Substitutions in a nanobody against a Mesorhizobium ACT domain-containing protein

The target, an ACT domain-containing protein from Mesorhizobium: MNAPAAGRQPGYRLLITVDKGMQAVMRVLDVLAQRSVMPETINIEQGPEALAITVTVREFAESEAASIACRLQTLVTTRTVNVTQIS

The starting nanobody, numbered sequentially like the target: QVQLVESGGGLVQAGGSLRLSCAVSGRTFSRYAVGWFRQAPGKEREFVATISRSGSLILYADSVKGRFTISRDTAKNMVFLQMNSLKIEDTALYYCAVGTTLTVTRGGGGLDVDYWGQGTQVTVSS

Modelled complex:
């Protein structure tokens, strides 16, 4: 808790758009669990045609965030994955 | 303020090759993913390729996979698009672009563009 802030590692926001249905959500969560990802936040919102799952992670290298995004895109229920660095 | 200057366009015969370059000005080049887009006359601008800031995520449109290669040189603030096996359908104005949000899609990708270059013309003749 008391670590100095110097040399901060980047965070990433993954916005995963998936087919409506809780099975699609569970597939995303399973990928995170299999990779031992400890998200800072997970938010799920229902839109008119799809679900939007927003996952924030901290202290990730870009290659790690990219690997997760590519793996999530292989899921049949995933429509898109947006990758944004957030600090 | 980021300025992008494309170069390397020109006239080439079908089956030939060109290498496009994009010089990116600004102190924050390393914060951006870089992409190439193209627009043929009468068509909407379309995604061609993007490379993430570290180079660890590279995405191509299906129409160019295996023929085009994107790369970046962070020391020189440069991005390149090597275009091989050019087809008449590749004729377009090619734009360099930068942004911080990449989209991974089935069979392709995208970039939320923050800044665009002015474009360089590529014309492929038979």
């Amino acid at each position: 808790m008391n670590a100095p802030a110097a040399g901060r590692q980047p965070g990433y926001r993954l916005l995963i758009t998936v087919d409506k249905g809780m099975q699609a959500v569970m597939r995303v969560l399973d990928v995170l669990a299999q990779r031992s990802v400890m998200p800072e936040t997970i938010n799920i919102e229902q839109g008119p045609e799809a679900l939007a799952i927003t996952v924030t992670v901290r202290e990730f290298a870009e290659s790690e965030a990219a690997s997760i995004a590519c793996r999530l895109q292989t899921l049949v229920t995933t429509r898109t994955v947006n990758v944004t660095q957030i600090s | 303020q980021v300025q992008l200057v494309e170069s390397g366009g020109g006239l080439v015969q079908a089956g030939g090759s060109l290498r496009l370059s994009c010089a990116v000005s600004g102190r924050t080049f390393s914060r951006y993913a870089v992409g190439w887009f193209r627009q043929a006359p009468g068509k909407e601008r379309e995604f061609v390729a993007t490379i993430s800031r570290s180079g660890s995520l590279i995405l191509y449109a299906d129409s160019v996979k295996g023929r085009f290669t994107i790369s970046r040189d962070t020391a020189k603030n440069m991005v390149f698009l090597q275009m091989n096996s050019l087809k008449i359908e590749d004729t377009a104005l090619y734009y360099c672009a930068v942004g911080t949000t990449l989209t991974v899609t089935r069979g392709g990708g995208g970039l939320d563009v923050d800044y665009w270059g002015q474009g360089t013309q590529v014309t492929v003749s038979s």

All structures and binding changes here are computed predictions, not laboratory observations.

Where does R53W+L102I stand relative to its parent, the starting design, in binding the target? Prediction: far ahead. In the binder's CDR2, Arg53 hydrogen-bonds to target Gln85. Trp53 gives up that bond but spreads over target Tyr12, Glu62, Val83, Thr84 and Gln85. In CDR3, Ile102 keeps the main-chain pairing that Leu102 makes with target Val83. The broad indole ring is the likelier source of the gain, though the substitutions are not separated. This variant becomes the parent, the best design so far.

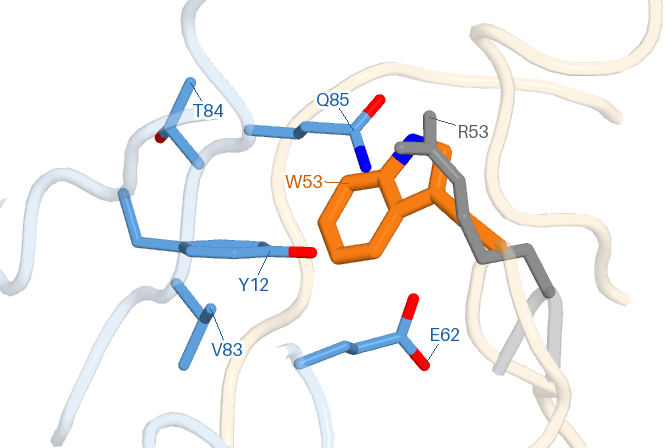
R53W beside target Tyr12, Glu62, Val83, Thr84 and Gln85, with the old side chain gray, the new one orange and target residues blue. In every panel, a dashed line is a polar contact in that particular model; the text counts only contacts that most of the models share.

Does T103Y+G110E compromise recognition of the target? Prediction: yes, severely, and no reliable binding pose emerges. In the parent's CDR3, Thr103 hydrogen-bonds to Asn82 on a target strand, while Gly110 makes no lasting contact. A bulky tyrosine may be unable to reproduce that bond, or glutamate may restrict a loop that needs glycine's flexibility. The parent stays.

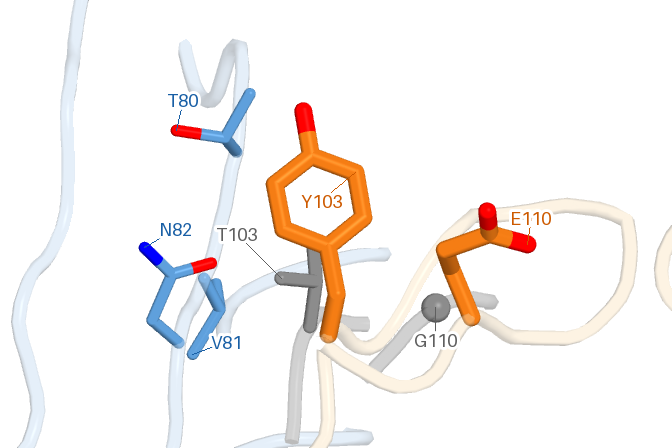
T103Y+G110E, with target Thr80, Val81 and Asn82.

Is T101Y a help, a hindrance or neither for binding? Prediction: a major hindrance, leaving the pose uncertain. The parent's Thr101, in CDR3, rests against target Asn82 and hydrogen-bonds to Thr84. This substitution comes alone, so the loss belongs to it. Tyrosine also has a hydroxyl, but probably holds it too far out, on a ring too large for the site. Thr101 is retained.

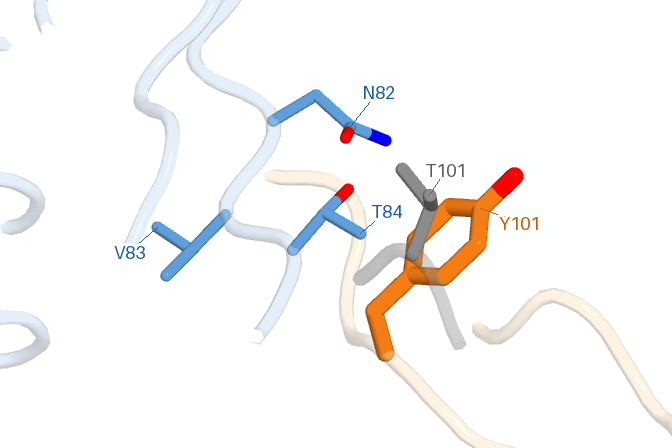
T101Y beside target Asn82, Val83 and Thr84.

Does V104Q+R106S gain or lose affinity? Prediction: it loses a great deal, and its placement is unresolved. The parent's Val104 lies against Gln73 on a target helix and pairs its backbone with target Val81. Binder Arg106 hydrogen-bonds to the main chain of target Gln73, Leu75 and Thr78. Glutamine may be too polar for the first site, and serine too short for the second. Neither is kept.

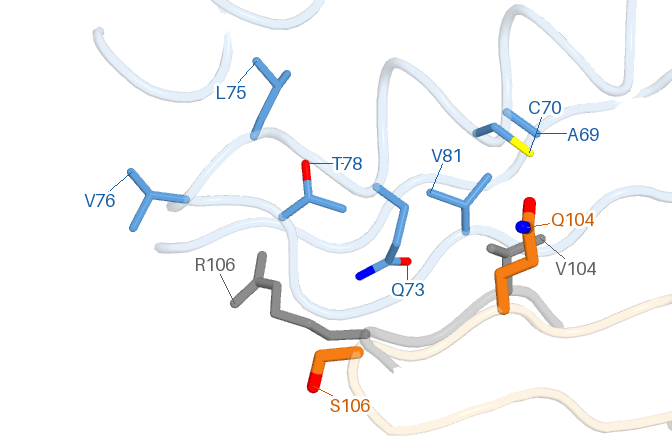
V104Q+R106S, with target residues including Gln73, Leu75, Thr78 and Val81.

Does G55D+V104L make the binder stickier? Prediction: yes, stickier. Leu104 keeps valine's backbone pairing with target Val81, and its packing extends beyond Gln73 to Ala69, Cys70 and Val81. The longer hydrocarbon plausibly fills the space between helix and strand better. In CDR2, Gly55 only grazes target Glu62, whereas Asp55 bonds to it through the backbone, and binder Trp53 and Ser56 also gain bonds to it. Binder Arg106 loses its bond to target Leu75. Either substitution could supply the gain, and both enter the new parent.

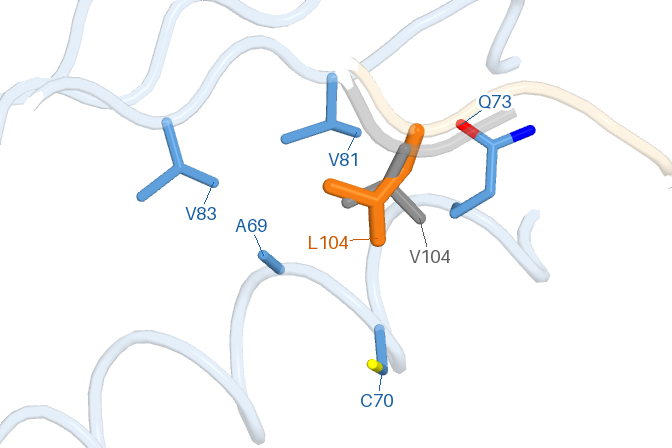
V104L among target Ala69, Cys70, Gln73, Val81 and Val83.

How does L57A+I102S compare with this parent in binding? Prediction: it falls far behind, without a dependable pose. The parent's Leu57, in CDR2, covers Ala66 on the target helix, which alanine would struggle to reach. Binder Ile102 pairs with target Val83 through the backbone. Serine could do so in principle, but is less inclined to form a strand and offers little nonpolar surface. Both substitutions are dropped.

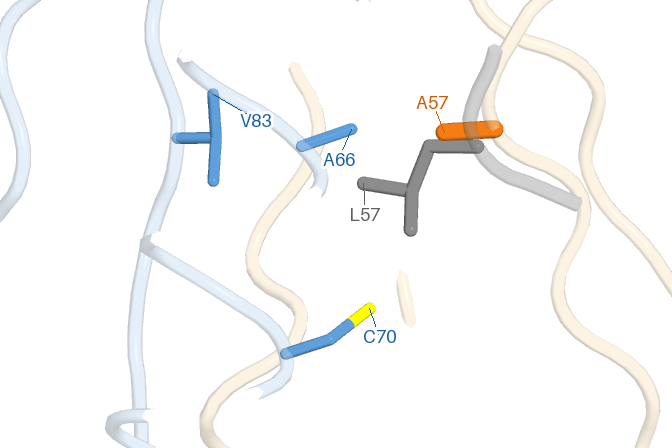
L57A laid onto the parent's pose, with target Ala66, Cys70 and Val83.

Is recognition compromised by S52N+D55L? Prediction: yes, badly, with no settled arrangement on the target. In the parent, Ser52 and the backbone of Asp55 both hydrogen-bond to target Glu62. Asparagine may misplace the donor that serine supplies, while leucine may disfavor a turn that accommodates glycine or aspartate. The parent is unchanged.

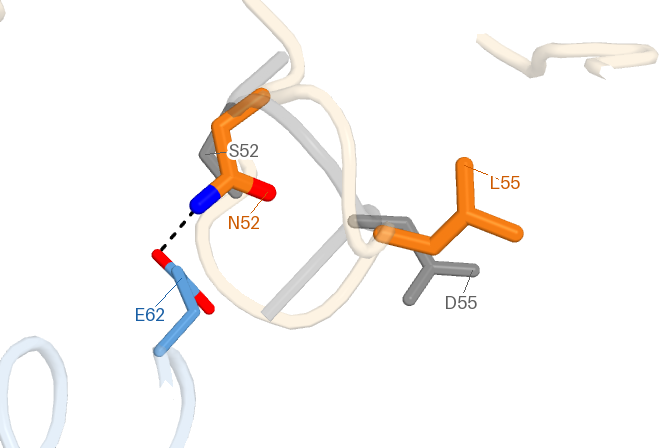
S52N+D55L beside target Glu62.

What is the verdict on T101F+L104V: help, hindrance or neither? Prediction: a large hindrance, and the pose is in doubt. Phenylalanine has no hydroxyl to replace the bond from binder Thr101 to target Thr84. Valine presumably gives up Leu104's reach to target Ala69 and Cys70. Since earlier designs dock with Val104, and tyrosine alone at binder position 101 is damaging, the ring is the stronger suspect. The variant is set aside.

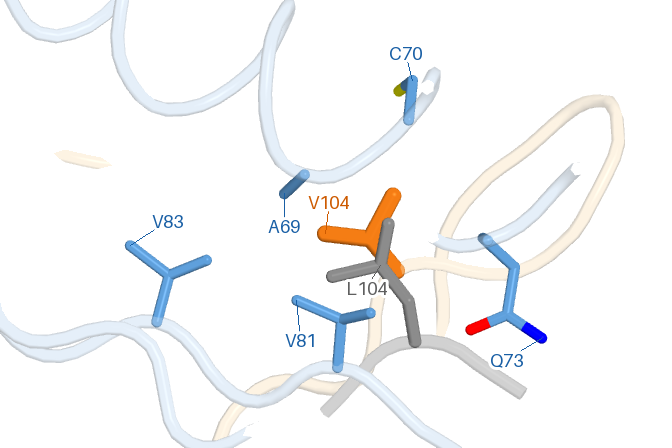
L104V among target Ala69, Cys70, Gln73, Val81 and Val83.

Does affinity rise or fall with S30A+T101S? Prediction: it falls. In CDR1, Ala30 merely brushes target Gln85, as Ser30 does. Binder Ser101 preserves the hydrogen bond to target Thr84 but loses threonine's packing against Asn82. The missing methyl group is a plausible cause, although S30A may contribute. Together with the aromatic variants, this suggests a site closely sized to threonine. The parent holds.

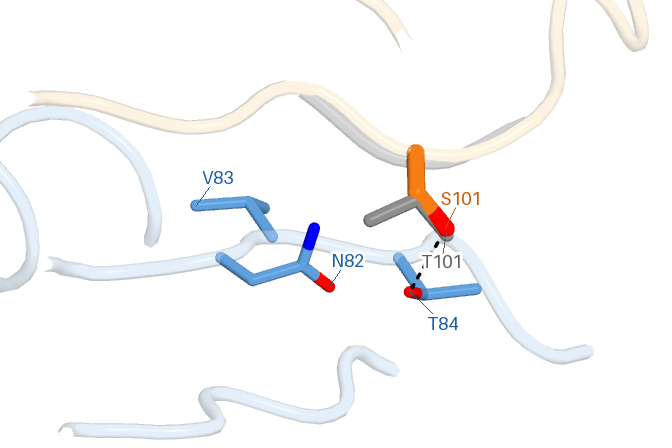
T101S beside target Asn82, Val83 and Thr84.

Is the binder stickier with L57P? Prediction: no, far less sticky, and it cannot be placed with confidence. Proline is shorter than the Leu57 that covers target Ala66, and it also constrains the backbone and removes an amide hydrogen. Lost packing would fit both this step and the earlier alanine variant, though distortion of CDR2 is possible too. Leu57 remains.

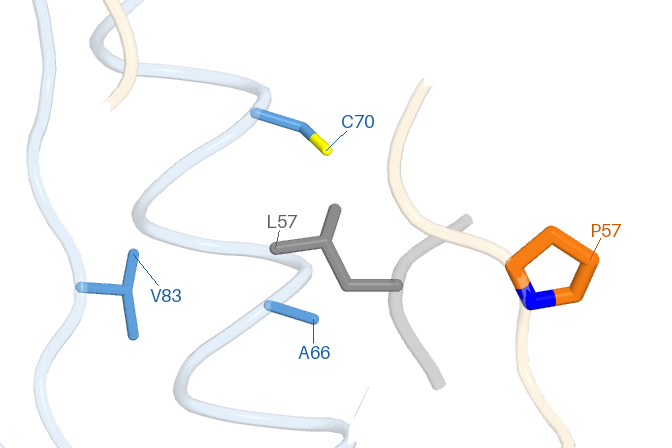
L57P laid onto the parent's pose, with target Ala66, Cys70 and Val83.

Where does S52N+I102S stand against the parent in binding? Prediction: far behind, with an uncertain pose. It alters both the binder serine that bonds to target Glu62 and the isoleucine paired with target Val83, so it may unsettle CDR2 and CDR3 together. Each substitution has appeared in another unfavorable pair, but neither alone, so the cost cannot be apportioned. Neither carries forward.

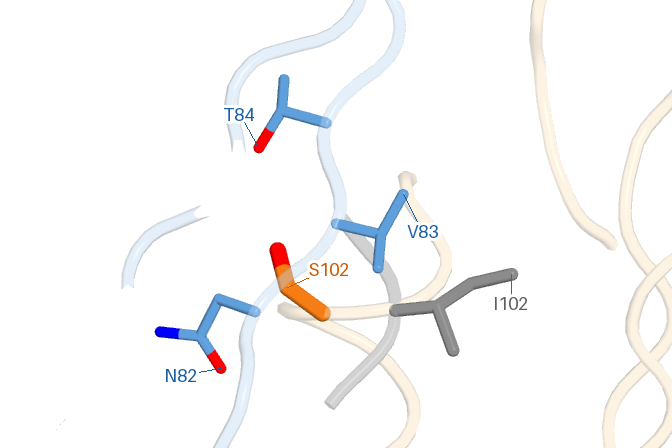
I102S laid onto the parent's pose, with target Asn82, Val83 and Thr84.

Does S52H+L104I impair recognition? Prediction: yes, heavily, and no trustworthy complex results. Histidine, like asparagine, may be too large to take over binder Ser52's bond to target Glu62. Isoleucine is as hydrophobic as binder Leu104 but branches nearer the backbone, and may fit less well against target Ala69 and Cys70. Similarly branched valine is tolerated there, which points tentatively to histidine. The parent stays.

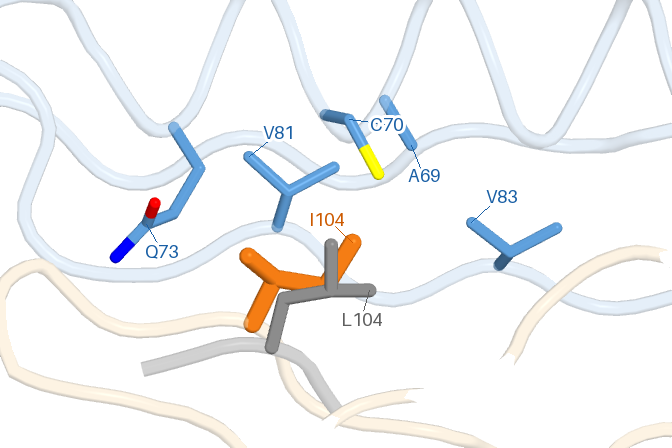
L104I among target Ala69, Cys70, Gln73, Val81 and Val83.

Does W53R+I102L help binding, hinder it or do neither? Prediction: it hinders greatly. This reverses the first step. Binder Arg53 recovers its hydrogen bond to target Gln85 but lacks tryptophan's packing on Tyr12, Glu62, Val83 and Thr84. Binder Leu102 still pairs with target Val83. Gains elsewhere, from binder Thr103 to target Asn82 and binder Arg106 to target Leu75, evidently do not compensate. Trp53 and Ile102 are kept.

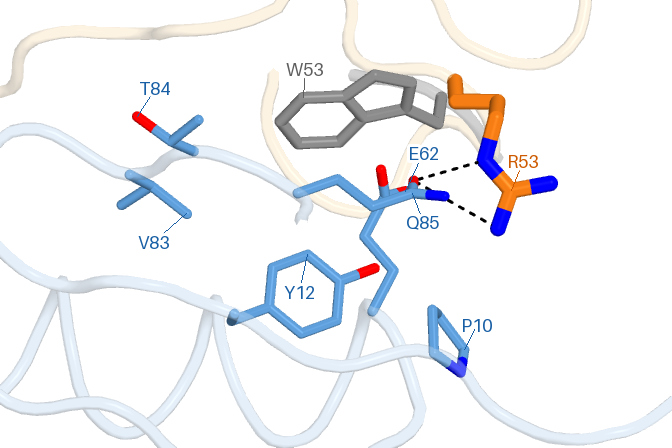
W53R, with target residues including Tyr12, Glu62, Val83, Thr84 and Gln85.

Does W53R+S56D gain or lose affinity? Prediction: it loses much. The tryptophan packing disappears again, this time with Ile102 in place. In CDR2, Asp56 gains a bond to the backbone of target Ser63, but replaces Ser56's hydroxyl bond to Glu62 with a nearby negative charge. Binder Ser54 also loses its side-chain bond to that glutamate. Repulsion probably adds to the cost of losing the ring. The parent is retained.

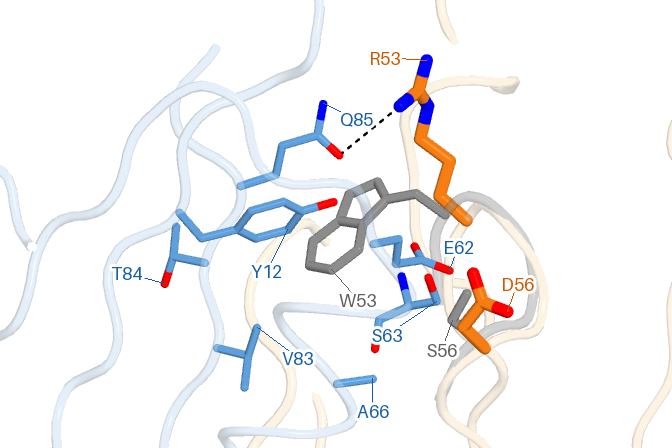
W53R+S56D, with target residues including Tyr12, Glu62, Ser63 and Gln85.

Does T100I+I102T make for a stickier binder? Prediction: no, a much less sticky one, with no clear pose. The parent's Thr100 only skims target Val83, Thr84 and Gln85, while Ile102 pairs with Val83. Threonine keeps isoleucine's branching, so strand preference alone seems a poor explanation. Leucine and isoleucine both dock at binder position 102, whereas the serine and threonine variants do not do so reliably. That hints at a need for nonpolar bulk, though Ile100 could also be responsible. Both are discarded.

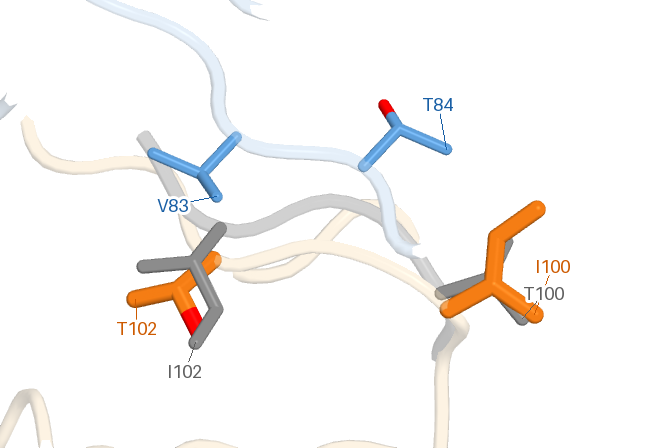
T100I+I102T laid onto the parent's pose, with target Val83 and Thr84.

Where does A33P stand relative to the parent in binding? Prediction: ahead. Neither alanine nor proline at this CDR1 position touches the target consistently, so contacts do not explain the gain. Proline may steady the binder's loops by restricting the backbone. This variant becomes the parent.

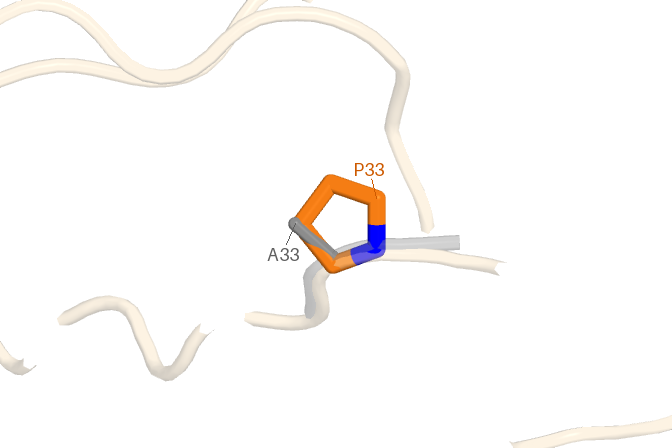
A33P, with no target residue near enough to be drawn.

Does T103L+T105I compromise recognition? Prediction: yes, severely. Binder Thr103 packs against target Thr80 and hydrogen-bonds to Asn82, whereas Leu103 does neither and only grazes Val81 and Asn82. Binder Ile105 improves on threonine's glancing contact, packing against target Thr80 and forming a backbone bond to Gln73. Losing the well-placed hydroxyl at 103 probably outweighs this, consistent with the earlier tyrosine variant. The parent stays.

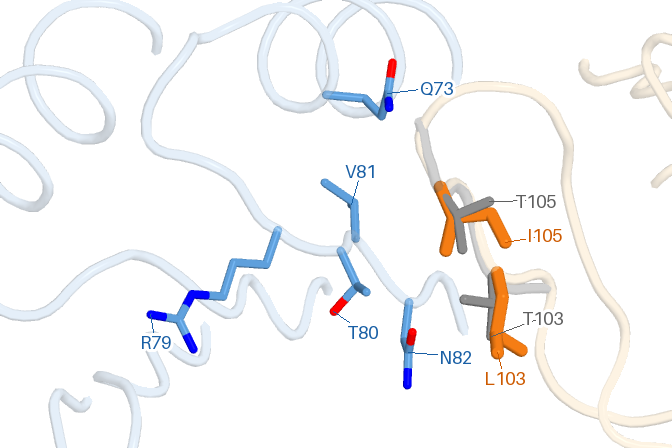
T103L+T105I beside target Gln73, Arg79, Thr80, Val81 and Asn82.

The best design overall is A33P+R53W+G55D+L102I+V104L, which has a confidently modelled interface and is predicted to bind far better than the start.

Its sequence: QVQLVESGGGLVQAGGSLRLSCAVSGRTFSRYPVGWFRQAPGKEREFVATISWSDSLILYADSVKGRFTISRDTAKNMVFLQMNSLKIEDTALYYCAVGTTITLTRGGGGLDVDYWGQGTQVTVSS

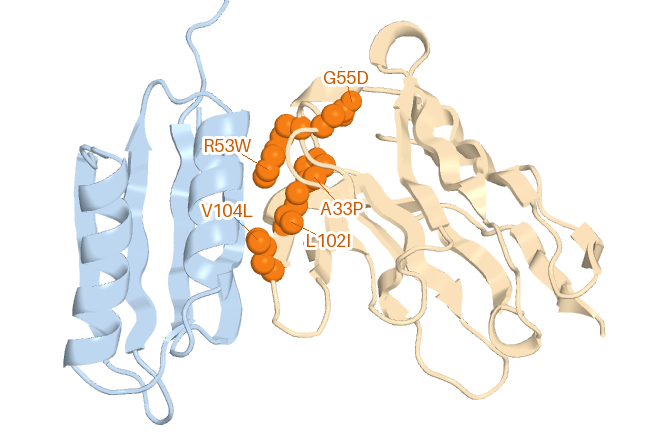
The whole final complex, with the target pale blue, the binder pale orange and the side chains that differ from the start as orange spheres.

For this target, the predictions favor a CDR3 that pairs its backbone with the target strand at Val81 and Val83. Along it, they favor threonines at binder positions 101 and 103 to bond with target Thr84 and Asn82, a nonpolar residue such as isoleucine at 102, and leucine at 104 between helix and strand. Binder Arg106 supplies a long donor that reaches the target backbone, at Val76 in the final design.

In CDR2, they favor tryptophan at 53 across the target's Tyr12 and Val83 patch, and leucine at 57 over target Ala66. Small serines at binder positions 52, 54 and 56 bond to target Glu62, joined by the backbone of Asp55. Proline at binder position 33 is favored without direct contact.

The predictions discourage rings or leucine in place of the interface threonines, larger residues at binder position 52, shorter ones at 57 or 106, polar ones at 102 or 104, and an acid at 56 beside target Glu62. Most of these preferences come from paired substitutions, and the evidence is most direct for binder Pro33, Leu57 and Thr101.